The target was an ATPase BadF/BadG/BcrA/BcrD type domain-containing protein from Propionibacteriaceae.

Target sequence: MNRTSTGCVLGIDVGGTGIRLRGVRRGRETAVEERRAIRRTGSGIDIAALADAITRLARTGAVDLDAHGIRALCVGTTGVPGPIDPDELAEALRQRLGAARIAIAGDALTSHVGALTGEPGVIVAAGTGAIALGTDLAGIWNRVDGWGYLAGDEGSGSWIGRQGLQLALRALDGRSPGSPLLLEFALQQWGDADTLIKELYRAESPAQQLAGFCPAVAQAARRGDEHARAIWTSAGTALGQAAAAASAGLPPVITWAGSMFNAGELLLEPFWSEVRRTLPTAERRAPRGRSVDGALQLAERLVAGTLPVPASGFLHTYG

Starting minibinder sequence: GLSISDVEDWVRELERRVLNALKDKVKSPDDYDLIKIYTFDGDEVKVNIIIILPDGEVYEFVF

Co-folded model of the target and the binder:
């Protein structure tokens, strides 16, 4: 019997708040989730450290790993496309786990597959950053936005937070328009403008610092601040435009993911309003699964031989 | 069969109860690492919640 036919299939999601894993073998399932505390000795993305963390979770969640092995695994992660070299990560995982087949995927793709259960359509992912991905997992791969907080990521938490802080600082120095309420919230969060600016420029991730003001912008909007409401409307509109652009050549099935949608109708209402304006036949589909579920499905497709030839950027396969 | 989405609300409550039971040792999310393990067997699920403190002490709760 070929050991690759009896091994488990693993989906792994590497996110900002931790690592999640799902393992399946002969209909039995396990899942492992790890949230890590913030530590002083944290480093940027270290491929070896990431592979070590994934290996520990796989040994925790893969039933009888040493006896049966791993038929396939898929890692969905931020930094793909981007600073993570997928060849390096795949080799590190092969060395540690001996998986027969490996996929390395961007988190926009694993979120897409998880939310739509592998069906064609569009996902809009919004957290600290923002990106839309439209795909049928075959010939169509439409990326919209995802250019980073400096020039893009329109409608993201960093984008909303920056808009809110601009209105706060305009109120501080007497420019119109400005928001005294957002100024009050900014001062509550940082104490004074000098501290705010210093913390923003010292931050290891300025985008995350900017996104950290987004809850205050939401609170201001709910209290009736017209400028804060306009920021949320503009954010939803930008995300809806990205969804529409990503839908080219696809069924107009639109879903969403990411922490920004925890704002509920504050974001979803303007988002869906713009989608309906530009795609009147669009289907709003609430996400039916998570990124880790999408990673598992991609690993299952890798075993079945039903993944496309590797698409540059979002999906890389080995084995 | 059961999936993580079928039990999410229940496990969120278990996590809250575990953290409350350890409130003298942990005050914020930054004070510990958290691991949750779900083992599915037909229509049953077992959940292990593991708390790891900065000093390496480990607490495990099984549900």

All structures and outcomes here were computed, and none was confirmed by experiment.

## Design 1: Positions 29 and 37

The starting binder served as the first template and received two mutations, Pro29 to Ala and Ile37 to Met. Pro29, in a loop, had made a backbone hydrogen bond to target Arg35. Ile37, on the binder's first strand, had rested against target Val32 and Thr60.

The pair was predicted to be harmless but no help, so the template stayed. Ala29 had no lasting contact with the target, while Met37 kept the partners of isoleucine. This suggested that the loop's hydrogen bond was dispensable and that a flexible nonpolar side chain could serve at position 37.

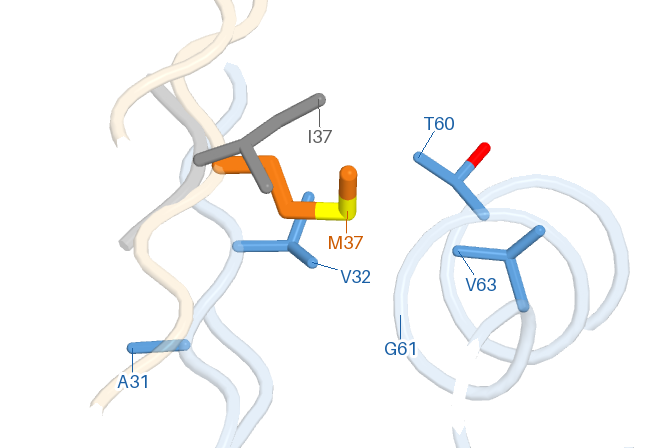
Ile37 to Met near target Val32 and Thr60, with the old side chain in gray, the new one in orange and target residues in blue. These views use one predicted model apiece and draw its polar contacts as dashes; the description keeps to bonds found in a majority of the models.

## Design 2: Positions 4 and 33

Ile4 to Asp was combined with Asp33 to Trp. Ile4, in the first helix, had touched target Ala31 and Arg290. On the strand, Asp33 had leaned on the target's Arg36, hydrogen-bonded to its Ala37 backbone and formed a salt bridge with its Arg39, despite the nearby negative charge of target Glu34.

This design underperformed the template in silico and was dropped. It could not be placed reliably on the target, so its contacts were unknown. A charge replacing a nonpolar contact, or a bulky ring replacing a small polar group, could each have been responsible.

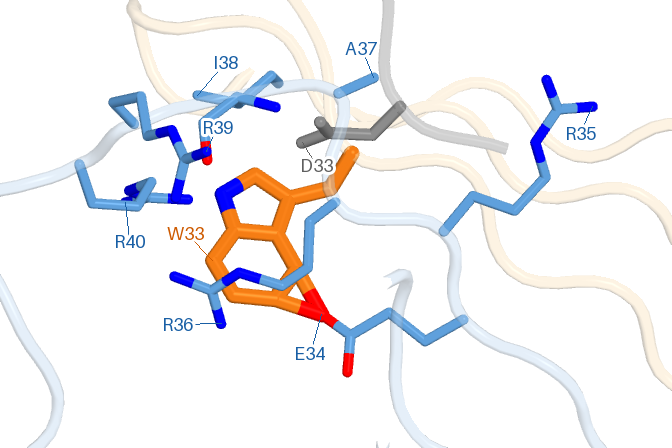
Asp33 to Trp, with the target stretch from Glu34 to Arg40.

## Design 3: Positions 36 and 38

The strand was mutated twice, Lys36 to Leu and Tyr38 to Pro. Lys36 had held target Glu33 through both backbone pairing and a salt bridge. Tyr38 had paired with the backbone of target Ala31 and lain against that residue and target Glu33.

The mutations were expected to reduce affinity sharply and were not kept. No dependable model of the complex emerged. Proline lacks the amide hydrogen used in strand pairing and leucine cannot form a salt bridge, so both kinds of interaction may have suffered.

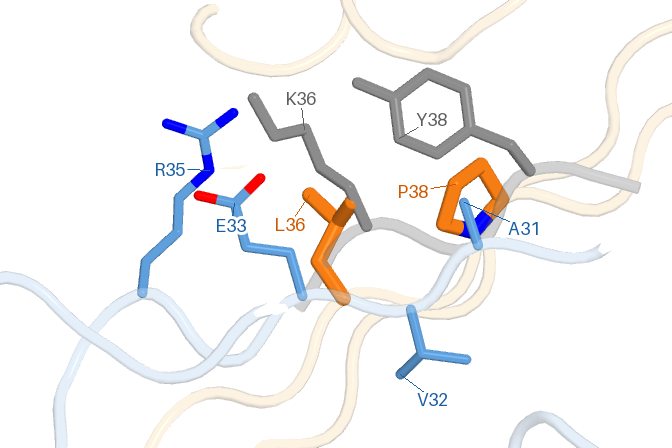
Lys36 to Leu and Tyr38 to Pro, beside target Ala31, Val32, Glu33 and Arg35.

## Design 4: Positions 4 and 33

This time the mutations were Ile4 to Leu and Asp33 to Ser. In the template, Ile4 met target Ala31 and Arg290, and Asp33 engaged target Arg36, Ala37 and Arg39.

Predicted affinity was about the same, and the template was retained. Leu4 made no consistent contact, and Ser33 only rested against target Arg36. The salt bridge to target Arg39 therefore seemed unnecessary, and the trouble in design 2 probably lay more in the residues introduced than in those removed.

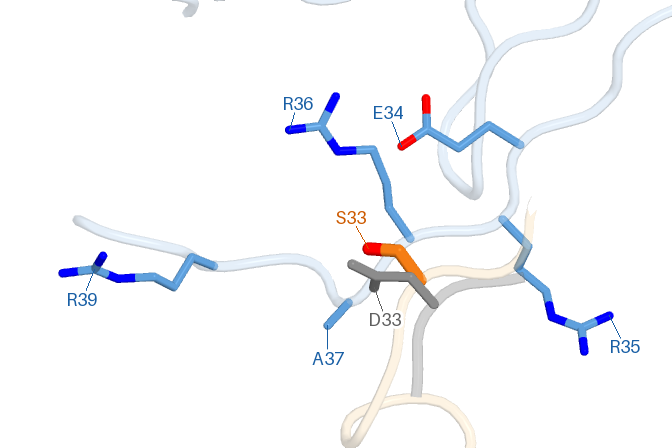
Asp33 to Ser, with target Glu34, Arg36, Ala37 and Arg39.

## Design 5: Positions 4 and 37

Ile4 to Thr came with Ile37 to Phe. The helix isoleucine had contacted target Ala31 and Arg290, and the strand isoleucine target Val32 and Thr60.

The combination was predicted to be harmful and was set aside. The binder's position was too uncertain for contacts to be read. Since methionine had been tolerated at position 37, a rigid ring may have fitted less easily, although the polar threonine could equally have been at fault.

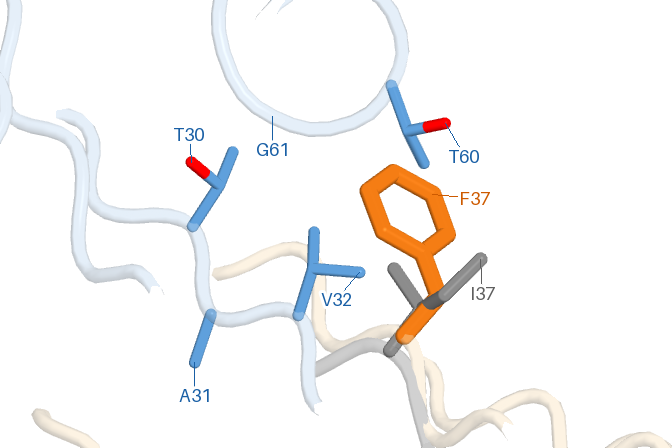
Ile37 to Phe, with target Thr30, Val32 and Thr60.

## Design 6: Positions 35 and 36

Two strand neighbors changed, Ile35 to Thr and Lys36 to His. Ile35 had sat against target Glu34, while Lys36 had made its backbone bond and salt bridge with target Glu33.

In silico the design underperformed, leaving the template in place. The prediction did not settle on a binding arrangement. Histidine, shorter than lysine and mostly uncharged, was plausibly a poor partner for glutamate, but its effect could not be separated from that of Thr35.

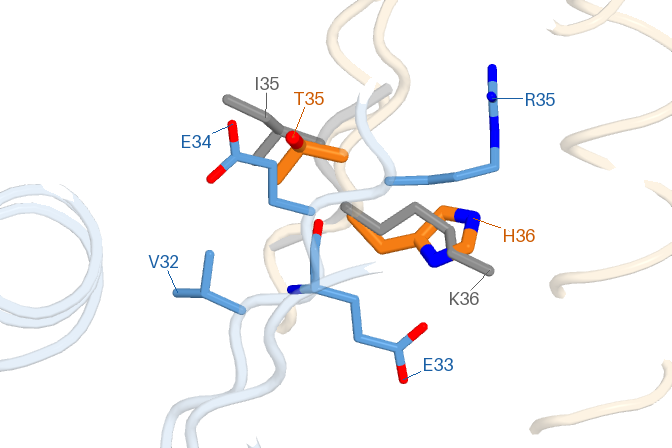
Lys36 to His and Ile35 to Thr, laid onto the template's pose, with target Val32 through Arg35.

## Design 7: Positions 38 and 39

Tyr38 to Val was paired with Thr39 to Asp. Tyr38 had bonded to the backbone of target Ala31 and touched target Ala31 and Glu33, and Thr39 had rested on target Thr30.

This design outperformed the template in silico and replaced it. Val38 kept the backbone bond without tyrosine's other contacts. Asp39 formed a salt bridge with target Arg28 and a hydrogen bond to target Thr30. Elsewhere, binder Tyr32 gained backbone pairing with target Ala37, and binder Asp41 settled against target Arg28. The new charge pair and valine's preference for strands were both likely contributors, though neither was tested alone.

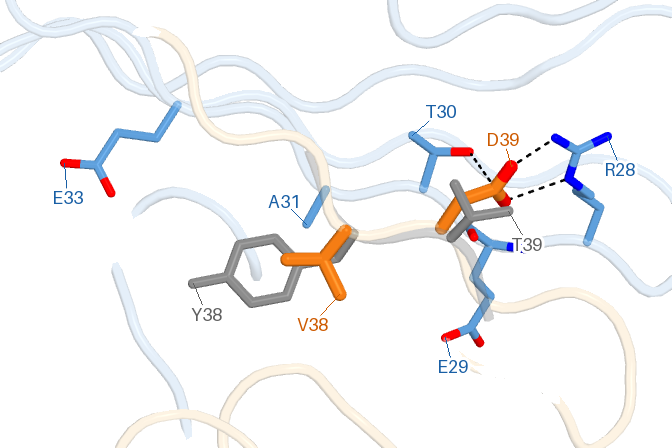
Tyr38 to Val and Thr39 to Asp, with target Arg28, Thr30, Ala31 and Glu33.

## Design 8: Position 34

The new template received a single mutation, Leu34 to Glu. Leu34, near the start of the strand, had paired with the backbone of target Arg35.

The mutation was expected to reduce affinity and was discarded. The binder shifted, and Glu34 found no stable partner. Binder Glu15 lost a salt bridge to target Arg35, binder Tyr32 its bond to target Ala37, and binder Asp33 its contact with target Arg36. An acid near an arginine might have looked attractive, but leucine apparently helped to keep this end of the strand seated.

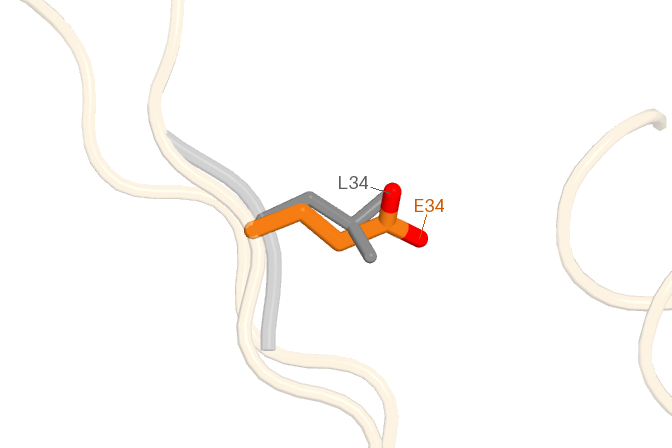
Leu34 to Glu, with the old binder laid onto the new pose and no target residue near enough to draw.

## Design 9: Positions 29 and 32

Both mutations lay in the loop before the strand, Pro29 to Met and Tyr32 to Ile. In this template Pro29 only grazed target Ala37, while Tyr32 paired with that residue's backbone.

Together they were predicted to be helpful, and the design became the template. Met29 had no persistent contact, and Ile32 just brushed target Arg35. Farther away, binder Ile4 gained a backbone hydrogen bond to target Glu29 and contact with target Thr30. Binder Asp33 let go of target Arg36 and Arg39, and binder Ile35 of target Glu34. The mutated residues' own contacts did not explain the gain.

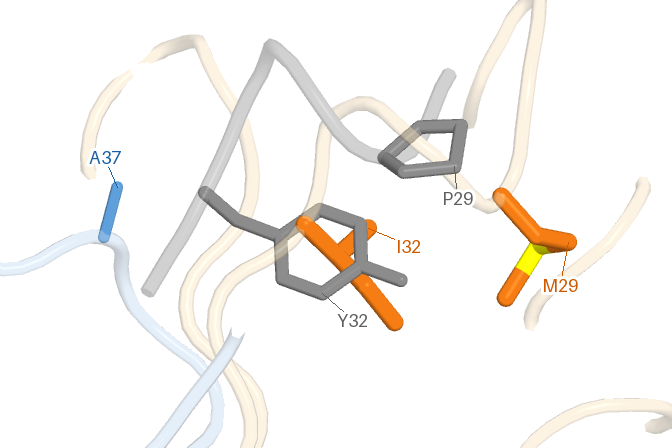
Tyr32 to Ile and Pro29 to Met, with target Ala37.

## Design 10: Positions 15 and 34

Glu15 to Asn and Leu34 to Ile altered residues that shared a partner, target Arg35. Glu15 had reached it from the helix with a salt bridge, and Leu34 had paired with its backbone.

The design underperformed by a wide margin in silico and was not carried forward. Asn15 no longer engaged the target, whereas Ile34 kept the backbone bond and lay against target Arg35. Contacts gained by binder Met29, Ile35 and Lys36 did not compensate. The lost salt bridge was the likelier cause, although a cost from Ile34 remained possible.

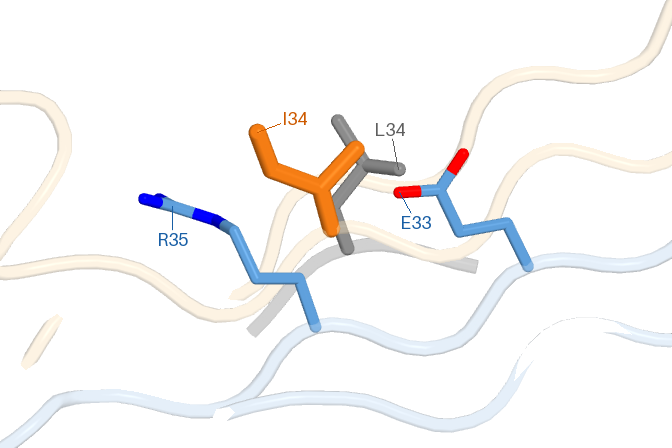
Leu34 to Ile, with target Glu33 and Arg35.

## Design 11: Positions 15 and 36

Glu15 to Tyr was made alongside Lys36 to Leu. Glu15 had formed a salt bridge with target Arg35. Lys36 had formed one with target Glu33 and paired with its backbone, while lying near the positive charge of target Arg35.

These mutations were predicted to be very harmful, and the template stood. No trustworthy placement of the binder was found. Removing both charges presumably left the target's Glu33 and Arg35 without complementary partners, outweighing any relief of repulsion.

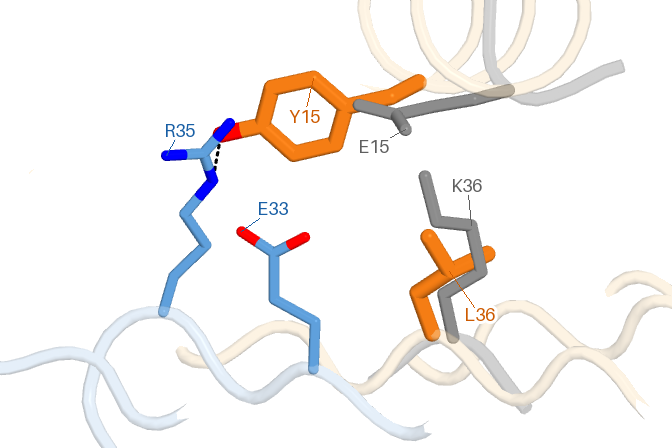
Lys36 to Leu and Glu15 to Tyr, with target Glu33 and Arg35.

## Design 12: Position 40

Phe40 to Val was tested alone. Toward the far end of the strand, Phe40 had paired with the backbone of target Glu29 and leaned against that residue.

The mutation was expected to enhance affinity and joined the template. Val40 kept only the backbone bond, but binder Ile4, Asp33 and Asp41 gained contacts with target Arg22, Arg36 and Arg28, respectively. The aromatic ring was evidently unnecessary, and a smaller, strand-favoring residue may have let the binder sit more closely.

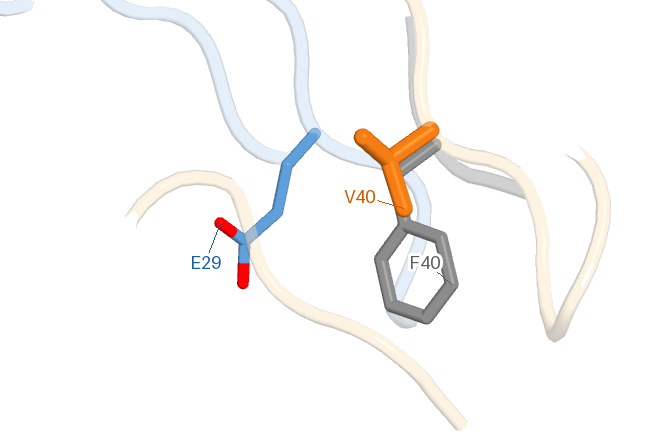
Phe40 to Val, with target Glu29.

## Design 13: Positions 8 and 32

Glu8 to Asp and Ile32 to Val each removed one carbon. Glu8, in the helix, had made a salt bridge with target Arg290, close to the like-charged target Asp293. In this template, Ile32 paired with the backbone of target Ala37.

The design ran about level with the template in silico and was not adopted. Asp8 had no regular partner, and Val32 made only glancing contact with target Arg35. Neither lost interaction seemed essential; at position 8, reduced repulsion may have offset the missing salt bridge.

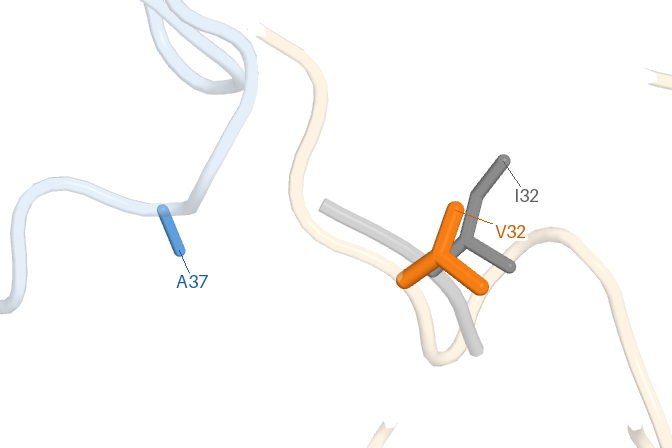
Ile32 to Val, with target Ala37.

## Design 14: Positions 4 and 15

The helix carried both mutations, Ile4 to Val and Glu15 to Asp. Ile4 had nestled among target Arg22, Glu29, Thr30 and Ala31, with a backbone hydrogen bond to that glutamate. Glu15 had bridged to target Arg35.

A reduction in affinity was predicted, so the template was kept. Val4 preserved the contacts of isoleucine, but Asp15 lost the salt bridge, and binder Lys36 lost its own to target Glu33. Aspartate was probably too short, suggesting that reach mattered as well as charge, though Val4 could have contributed.

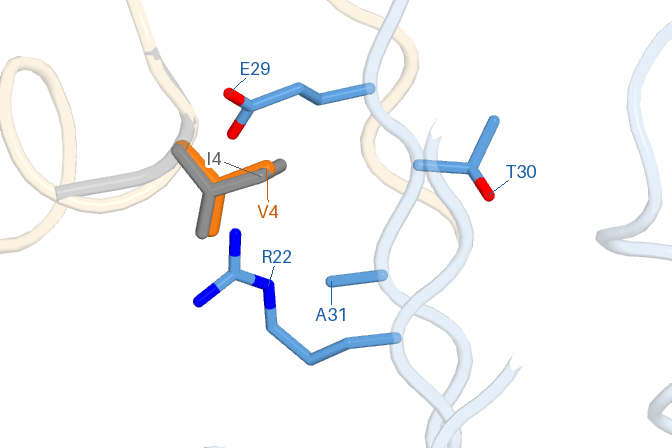
Ile4 to Val, with target Arg22, Glu29, Thr30 and Ala31.

## Design 15: Positions 30 and 36

Asp30 to Pro accompanied Lys36 to Ala. Asp30, in the loop, had lightly touched target Ala37 and Ile38. Lys36 had held target Glu33 by backbone and side chain.

The pair was predicted to be strongly harmful and was rejected. Pro30 still skimmed target Ala37, and Ala36 kept the backbone bond without the salt bridge. Binder Arg12 took up target Glu33 but came near the like charge of target Arg35, against which binder Leu34 no longer rested. Losing lysine was the likeliest cause, since every design lacking it underperformed, although always with a second mutation present.

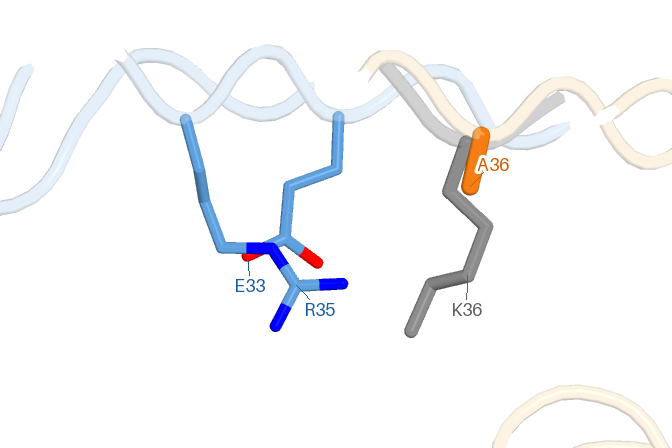
Lys36 to Ala, with target Glu33 and Arg35.

## What the predictions favored

Design 12 ranked highest and far outperformed the starting binder in silico, with a confidently modelled interface. It carried Pro29 to Met, Tyr32 to Ile, Tyr38 to Val, Thr39 to Asp and Phe40 to Val.

Final sequence: GLSISDVEDWVRELERRVLNALKDKVKSMDDIDLIKIVDVDGDEVKVNIIIILPDGEVYEFVF

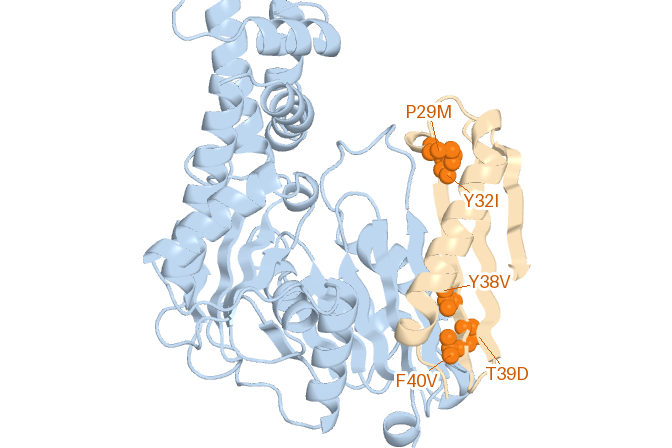
The final complex, with the target in pale blue, the binder in pale orange and side chains that differ from the start as orange spheres.

The predictions favored a binder strand whose positions 34, 36, 38 and 40 paired with the backbone of target Arg35, Glu33, Ala31 and Glu29. Leucine suited position 34. Valine was preferred over an aromatic residue at 40 and, together with Asp39, at 38. Aliphatic side chains suited binder position 4, and isoleucine or methionine suited position 37, opposite target Val32 and Thr60.

Around that strand, the predictions favored complementary charges: binder Glu15 for target Arg35, binder Lys36 for target Glu33, and binder Asp39 for target Arg28, each inferred from paired mutations. Binder positions 8, 29, 32 and 33 accepted some substitutions.

The predictions argued against glutamate at binder position 34. With less certainty about individual blame, they also disfavored shortening or neutralizing Glu15 or Lys36, proline within the paired strand, isoleucine at 34, polar residues at 4, and large rings at 33 or 37.